# Editing a minibinder against response regulatory protein YpdB

The target is response regulatory protein YpdB from Pseudomonadota, possibly a single domain of it.

Target sequence: MEAFELEAFDYILKPYQESRIINMLQKLTGAWQQQQQVSAGTGAAANPARENDTINLVKDERIIVTSIHDIYYAEAHEKMTFVYTRKESFVMPMNITEFCNKLPPAHFFRCHRSYCVNLNKIREIEPWFNNTYILRLRDLEFQVPVSRSKVKEFRQLMHL

Starting binder sequence: SMYRAMQILEEVWRRGLNFIQAFIRINPIWAKRGMGERFLREFERYLKERGLYDLLDDYRSIFN

Every structure and change in binding reported here is predicted rather than measured.

## Mutant 1

For p.Leu17Tyr, p.Glu37Tyr and p.Phe63Trp together, the model expects binding to fall below the baseline, which is the starting design. Both new tyrosines gain packing, Tyr17 against target Leu13 and Pro15, and Tyr37 against target Phe129. In helix 4, Trp63 keeps target Trp128 but exchanges target Asn130 and Thr132 for Phe129. The binder also shifts, suggesting that the larger rings do not fit the original arrangement.

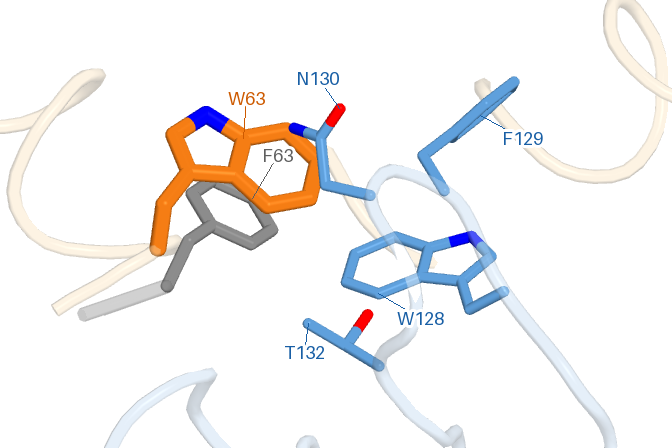
Close-up of p.Phe63Trp with target Trp128, Phe129, Asn130 and Thr132, showing the old side chain in gray, the new in orange and target residues in blue. Throughout, dashed lines are the polar contacts of just the one model drawn; the text counts only contacts that most of the models share.

## Mutant 2

Predicted affinity with p.Arg15Leu, p.Ala31Pro and p.Phe63Ile is compromised. The binder cannot be placed reliably, so its new contacts are unknown. Arg15 has no stable contact to lose, but proline may distort helix 2 where Ala31 meets target Phe129, and branched isoleucine may substitute poorly for the ring beside target Trp128.

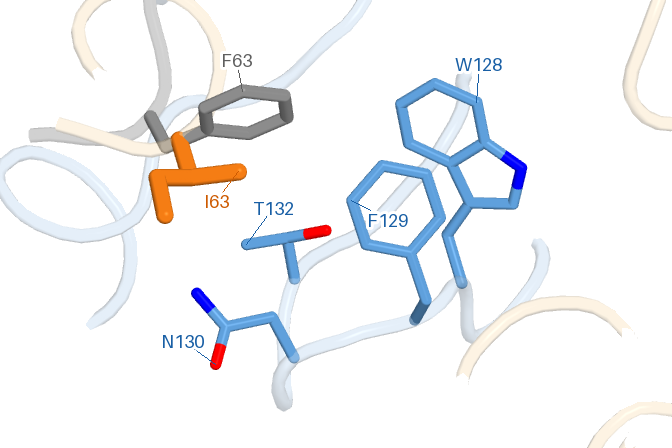
Close-up of p.Phe63Ile with target Trp128, Phe129, Asn130 and Thr132.

## Mutant 3

Swapped into the baseline, p.Gln21Arg, p.Ala22Gly and p.Ile24Met severely impair predicted binding. No dependable complex emerges. In the baseline, Gln21 hydrogen-bonds to target Tyr115 and the backbone of target Gln143, while Ile24 nestles among target Trp128, Ile134, Gln143 and Pro145. Longer side chains may disrupt this fit, and glycine tends to weaken a helix.

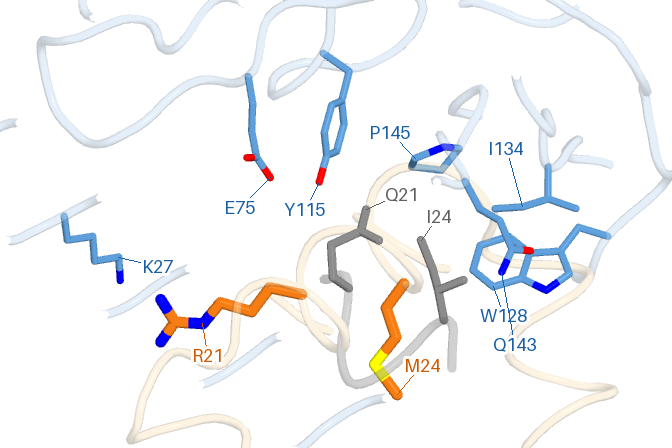
Close-up of p.Gln21Arg and p.Ile24Met, overlaid on the baseline pose, with target residues including Tyr115, Trp128, Ile134, Gln143 and Pro145.

## Mutant 4

In predicted binding, the mutant carrying p.Trp13Tyr, p.Asn18Asp and p.Asn27Leu is impaired. Position 13 stays off the interface, and Leu27 adds packing on target Trp128. Loop residue Asn18 hydrogen-bonds to target Glu75, whereas Asp18 puts a like charge beside it. That repulsion, with contacts lost at binder Ile24 and Ile62, may outweigh the aspartate's new salt bridge to target Arg20 and hydrogen bond to target Tyr115.

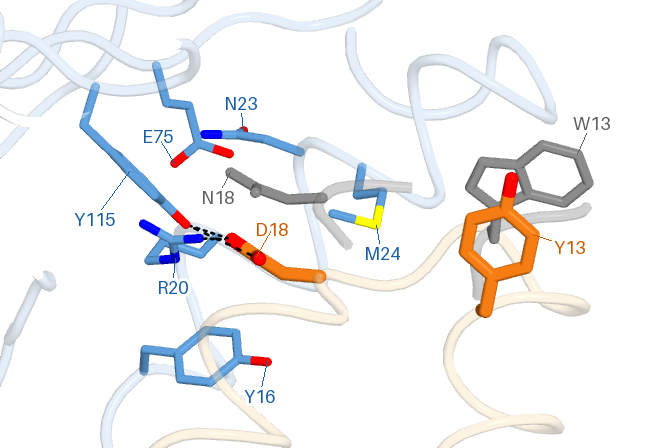
Close-up of p.Asn18Asp and p.Trp13Tyr with target residues including Tyr16, Arg20, Glu75 and Tyr115.

## Mutant 5

For p.Ser1Pro, p.Val12His and p.Glu37Val, the model expects binding to fall sharply. The binder's placement becomes uncertain, and the old contacts do not explain why: Ser1 and Val12 make no lasting ones, and Glu37 only grazes target Phe129. Polar histidine in helix 1 or β-branched valine in helix 3 might unsettle the binder's own fold.

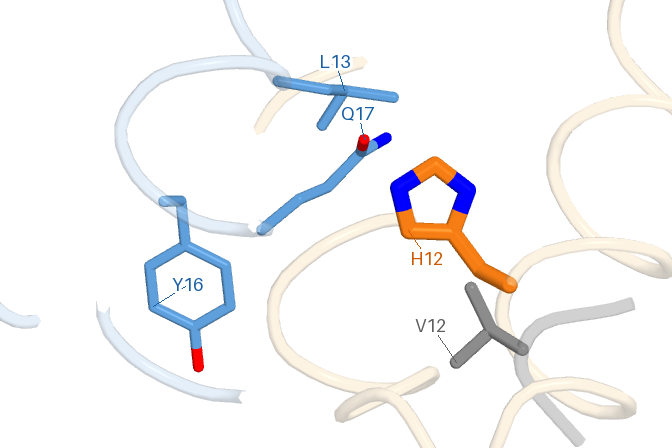
Close-up of p.Val12His with target Leu13, Tyr16 and Gln17.

## Mutant 6

Predicted affinity with p.Arg4Pro, p.Phe23Val and p.Ile29Lys is badly compromised. Again there is no trustworthy pose. Of the three original residues, only Phe23 steadily touches the target, at Trp128, which the shorter valine may fail to reach. Proline in helix 1 and a new charge in helix 2 could also disturb folding.

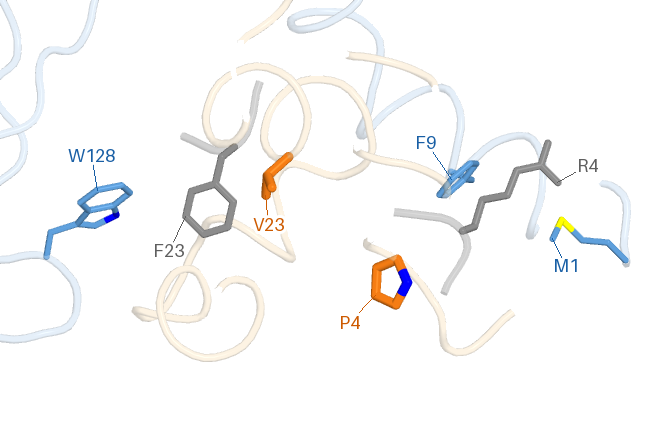
Close-up of p.Arg4Pro and p.Phe23Val, overlaid on the baseline pose, with target Met1, Phe9 and Trp128.

## Mutant 7

Introduced into the baseline, p.Asn27Val, p.Ala31Glu and p.Phe43Tyr greatly boost predicted binding. Positions 27 and 31 in helix 2 pack against target Phe129 both before and after. Valine plausibly suits that ring better than a polar amide does, and glutamate offers it more carbon surface than alanine. Tyr43 remains off the interface, while binder Ile26 gains contact with target Ile12. No edit can be credited alone, and all three enter the new baseline.

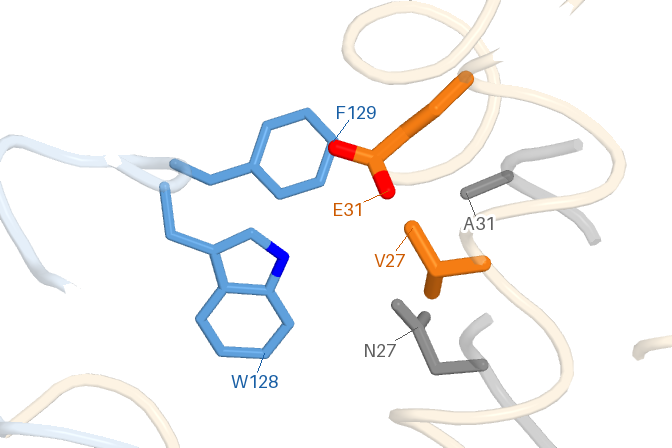
Close-up of p.Asn27Val and p.Ala31Glu with target Trp128 and Phe129.

## Mutant 8

Binding is predicted to be severely impaired in the p.Ile20Val, p.Glu31Asp and p.Leu40Glu mutant. The first two edits each remove one carbon: Val20 now only brushes target Tyr115, and Asp31 loses its hold on target Phe129. Glu40, in helix 3, still meets Phe129 but brings a charge where leucine was nonpolar. The binder moves, consistent with poorer packing around both rings.

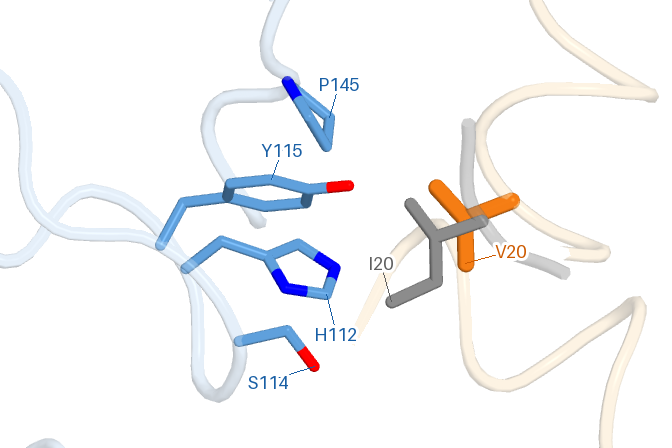
Close-up of p.Ile20Val with target His112, Ser114, Tyr115 and Pro145.

## Mutant 9

For p.Met6Phe, p.Pro28Gly and p.Asn64Asp, the model expects binding to rise. Positions 6 and 28 make no stable target contact in either form. At the C terminus, Asp64 keeps the backbone hydrogen bond to target Ser147, adds one to target Ser149 and forms a salt bridge with target Arg148. Binder Glu31 also gains a hydrogen bond to target Trp128. The charge pairing is a plausible cause, though it is not tested separately. All three edits join the baseline.

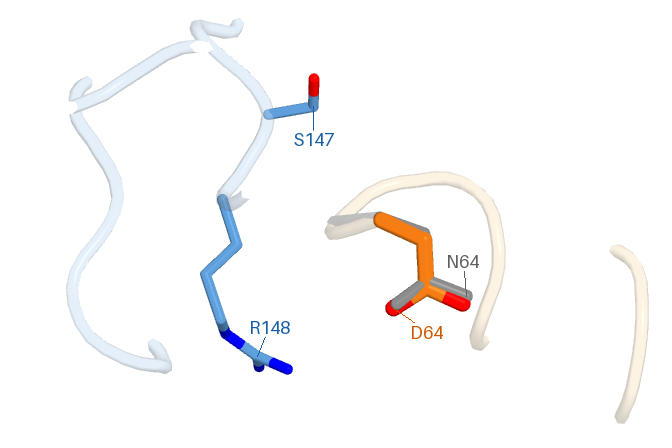
Close-up of p.Asn64Asp with target Ser147 and Arg148.

## Mutant 10

Predicted affinity with p.Arg4Tyr, p.Ile8Met and p.Glu37Gln is essentially unaltered. In helix 1, position 4 stays marginal, and Met8 keeps target Phe9 while trading target Glu5 for Leu6. Gln37 packs on target Phe129 as the glutamate does, suggesting that its charge is dispensable. The baseline is retained.

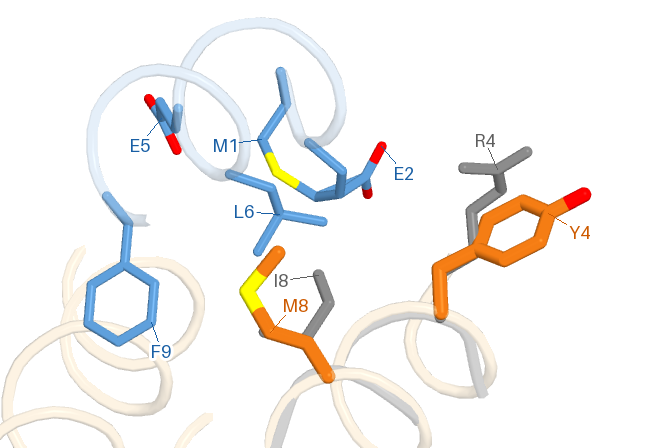
Close-up of p.Arg4Tyr and p.Ile8Met with target Met1, Glu2, Glu5, Leu6 and Phe9.

## Mutant 11

Swapped into the baseline, p.Arg25Asn, p.Glu31Tyr and p.Arg60Glu sharply weaken predicted binding. The long Arg25 side chain lies against target Tyr11 and Ile12, whereas Asn25 leaves them and hydrogen-bonds to target Gln143. Tyr31 keeps target Phe129 but moves its hydrogen bond from target Trp128 to the backbone of target Pro127. Position 60 has no steady contact. The new bonds apparently do not compensate for what is lost.

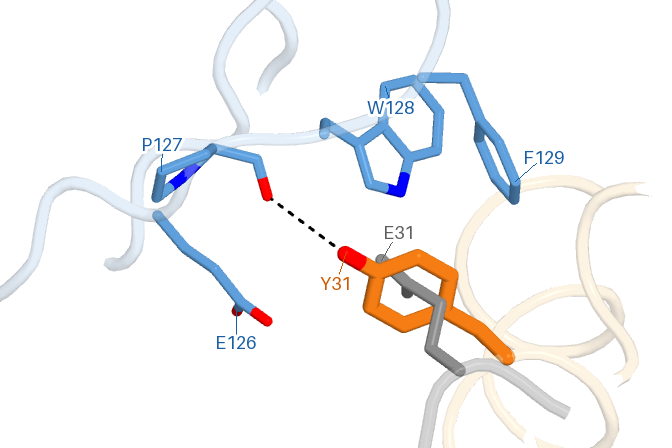
Close-up of p.Glu31Tyr with target Glu126, Pro127, Trp128 and Phe129.

## Mutant 12

In modelled binding, the p.Arg25Gly, p.Glu37Arg and p.Phe63Leu mutant is heavily impaired. Gly25 has no side chain to offer target Tyr11 and Ile12, and Arg37 scarcely reaches target Phe129. Leu63 keeps target Trp128, Asn130 and the backbone hydrogen bond to Arg148, but loses Phe129 and Thr132. Packing thins at all three sites, so any could contribute.

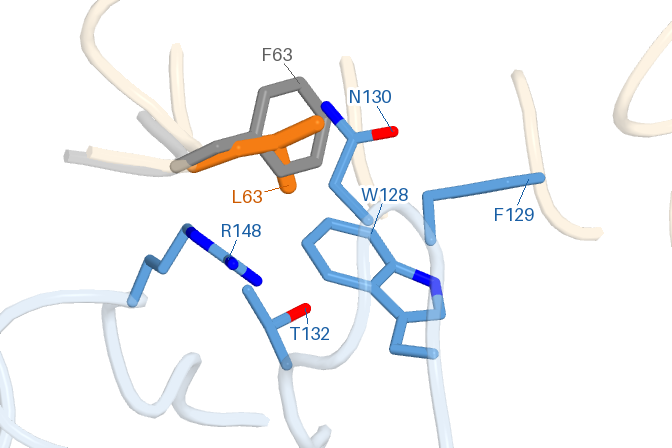
Close-up of p.Phe63Leu with target Trp128, Phe129, Asn130, Thr132 and Arg148.

## Mutant 13

For p.Arg25Tyr, p.Ile26Met and p.Phe63Leu, the model expects binding to drop steeply. Despite its bulk, Tyr25 does not take over arginine's packing, and Met26 loses isoleucine's contact with target Phe9. Leu63 reaches target Phe129 this time but still misses Thr132. Shape, as well as size, appears to matter along helix 2.

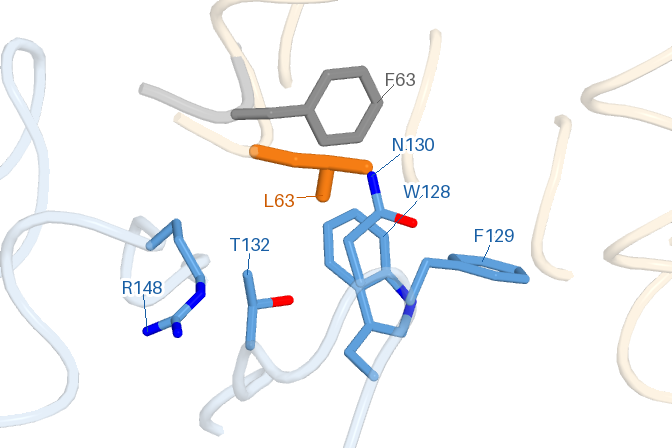
Close-up of p.Phe63Leu beside target Trp128, Phe129, Asn130, Thr132 and Arg148.

## Mutant 14

Predicted affinity with p.Arg4His, p.Gln21Leu and p.Ile24Val is greatly compromised. His4 gives up only glancing contacts. Leu21 still packs on target Phe142, but without an amide it forfeits the hydrogen bonds to target Tyr115 and Gln143. The smaller Val24 loses target Pro145, and the binder shifts. Together with mutant 3, this suggests that positions 21 and 24 need a close match in polarity and shape.

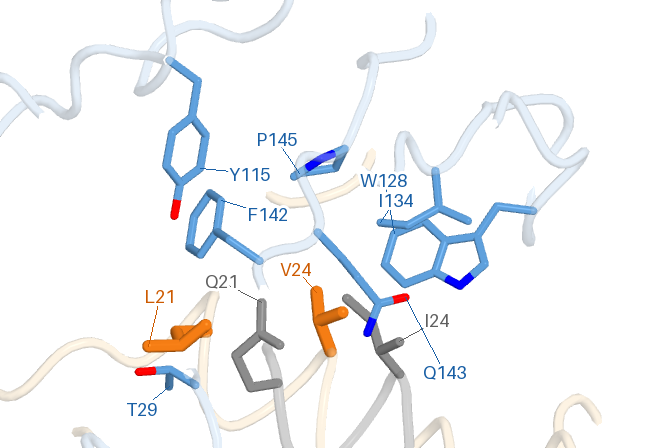
Close-up of p.Gln21Leu and p.Ile24Val with target residues including Tyr115, Trp128, Ile134, Phe142, Gln143 and Pro145.

## Mutant 15

Introduced into the baseline, p.Phe23Tyr, p.Arg25Ala and p.Phe63Leu strongly impair predicted binding. Tyr23 preserves the contact with target Trp128, but Ala25 loses target Tyr11 and Ile12, and Leu63 packs on Trp128 alone. Binder Glu31 also loses its hydrogen bond to that tryptophan. The smaller side chains at 25 and 63 are the likelier causes.

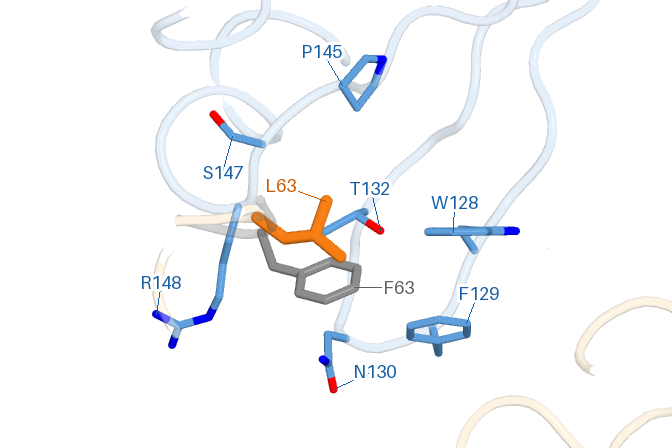
Close-up of p.Phe63Leu with target residues including Trp128, Phe129, Asn130, Thr132 and Pro145.

## Mutant 16

Binding is computed to be severely impaired in the p.Glu37Pro, p.Phe63Leu and p.Asp64Tyr mutant. Pro37 only skims target Phe129 and may distort helix 3. Leu63 loses its backbone hydrogen bond to target Arg148 and packs only on target Trp128. Tyr64 gives up the salt bridge to Arg148 and the bonds to target Ser147 and Ser149. Although Arg25 is kept here, the C terminus seems to lose its anchorage.

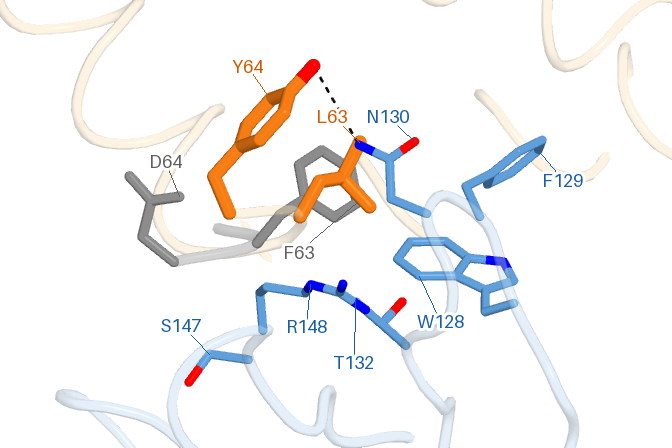
Close-up of p.Phe63Leu and p.Asp64Tyr with target Trp128, Phe129, Asn130, Thr132, Ser147 and Arg148.

## Mutant 17

For p.Ile8Val, p.Leu17Ile and p.Ile62Val, the model expects binding to hold roughly steady. Val8 retains only a light touch on target Phe9, while Ile17 packs on target Leu13 as leucine does. Val62 keeps both the packing on target Trp128 and the hydrogen bond to target His112, which comes from the binder's backbone and so needs no particular side chain. These conservative edits appear tolerated, and the baseline stands.

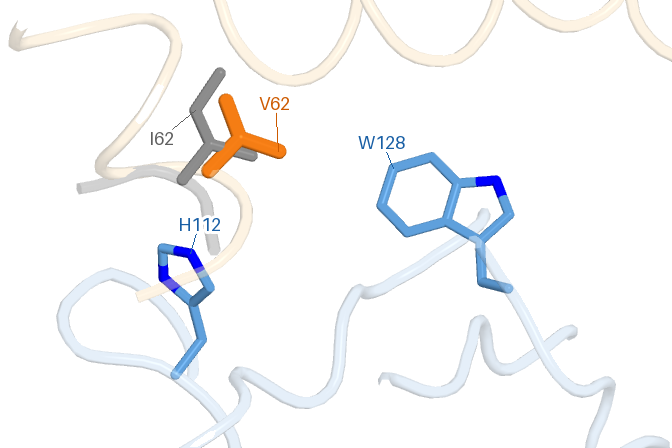
Close-up of p.Ile62Val with target His112 and Trp128.

## The final design

The best design overall is mutant 9, which combines p.Met6Phe, p.Asn27Val, p.Pro28Gly, p.Ala31Glu, p.Phe43Tyr and p.Asn64Asp. Its interface is modelled with confidence, and its predicted binding far exceeds that of the starting design.

Final sequence: SMYRAFQILEEVWRRGLNFIQAFIRIVGIWEKRGMGERFLREYERYLKERGLYDLLDDYRSIFD

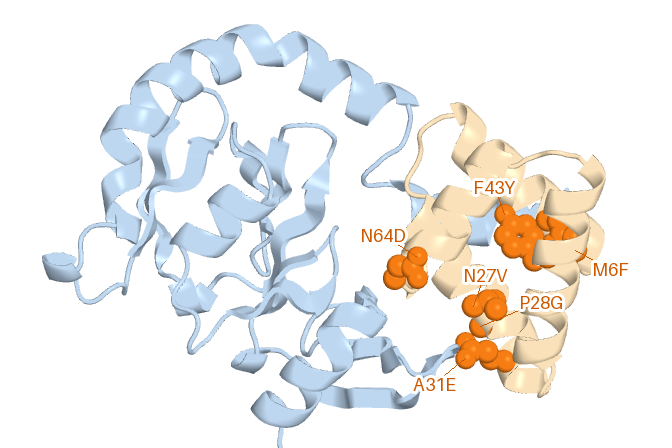
The whole final complex, with the target in pale blue, the binder in pale orange and side chains that differ from the start as orange spheres.

## What the target wants from a binder

Because the edits come in threes, preferences at single positions remain inferences. The predictions favor close packing around target Trp128 and Phe129, supplied by an aromatic ring at binder position 23, nonpolar Val27 and Leu40, and the full reach of Glu31. They also favor Phe63, since every mutant with tryptophan, isoleucine or leucine there fares worse.

Along helix 2, the favored residues are isoleucine at 20, 24 and 26, a hydrogen-bonding glutamine at 21, and arginine at 25 to lie against target Tyr11 and Ile12. Charge is best matched locally, with neutral Asn18 beside target Glu75 and acidic Asp64 beside target Arg148. Binder positions 8, 17 and 62 appear to accept similar hydrophobic residues, and 37 accepts glutamine.

The predictions argue against shortening the main packing side chains, removing the amide at 21, placing like charges together and introducing proline into helices.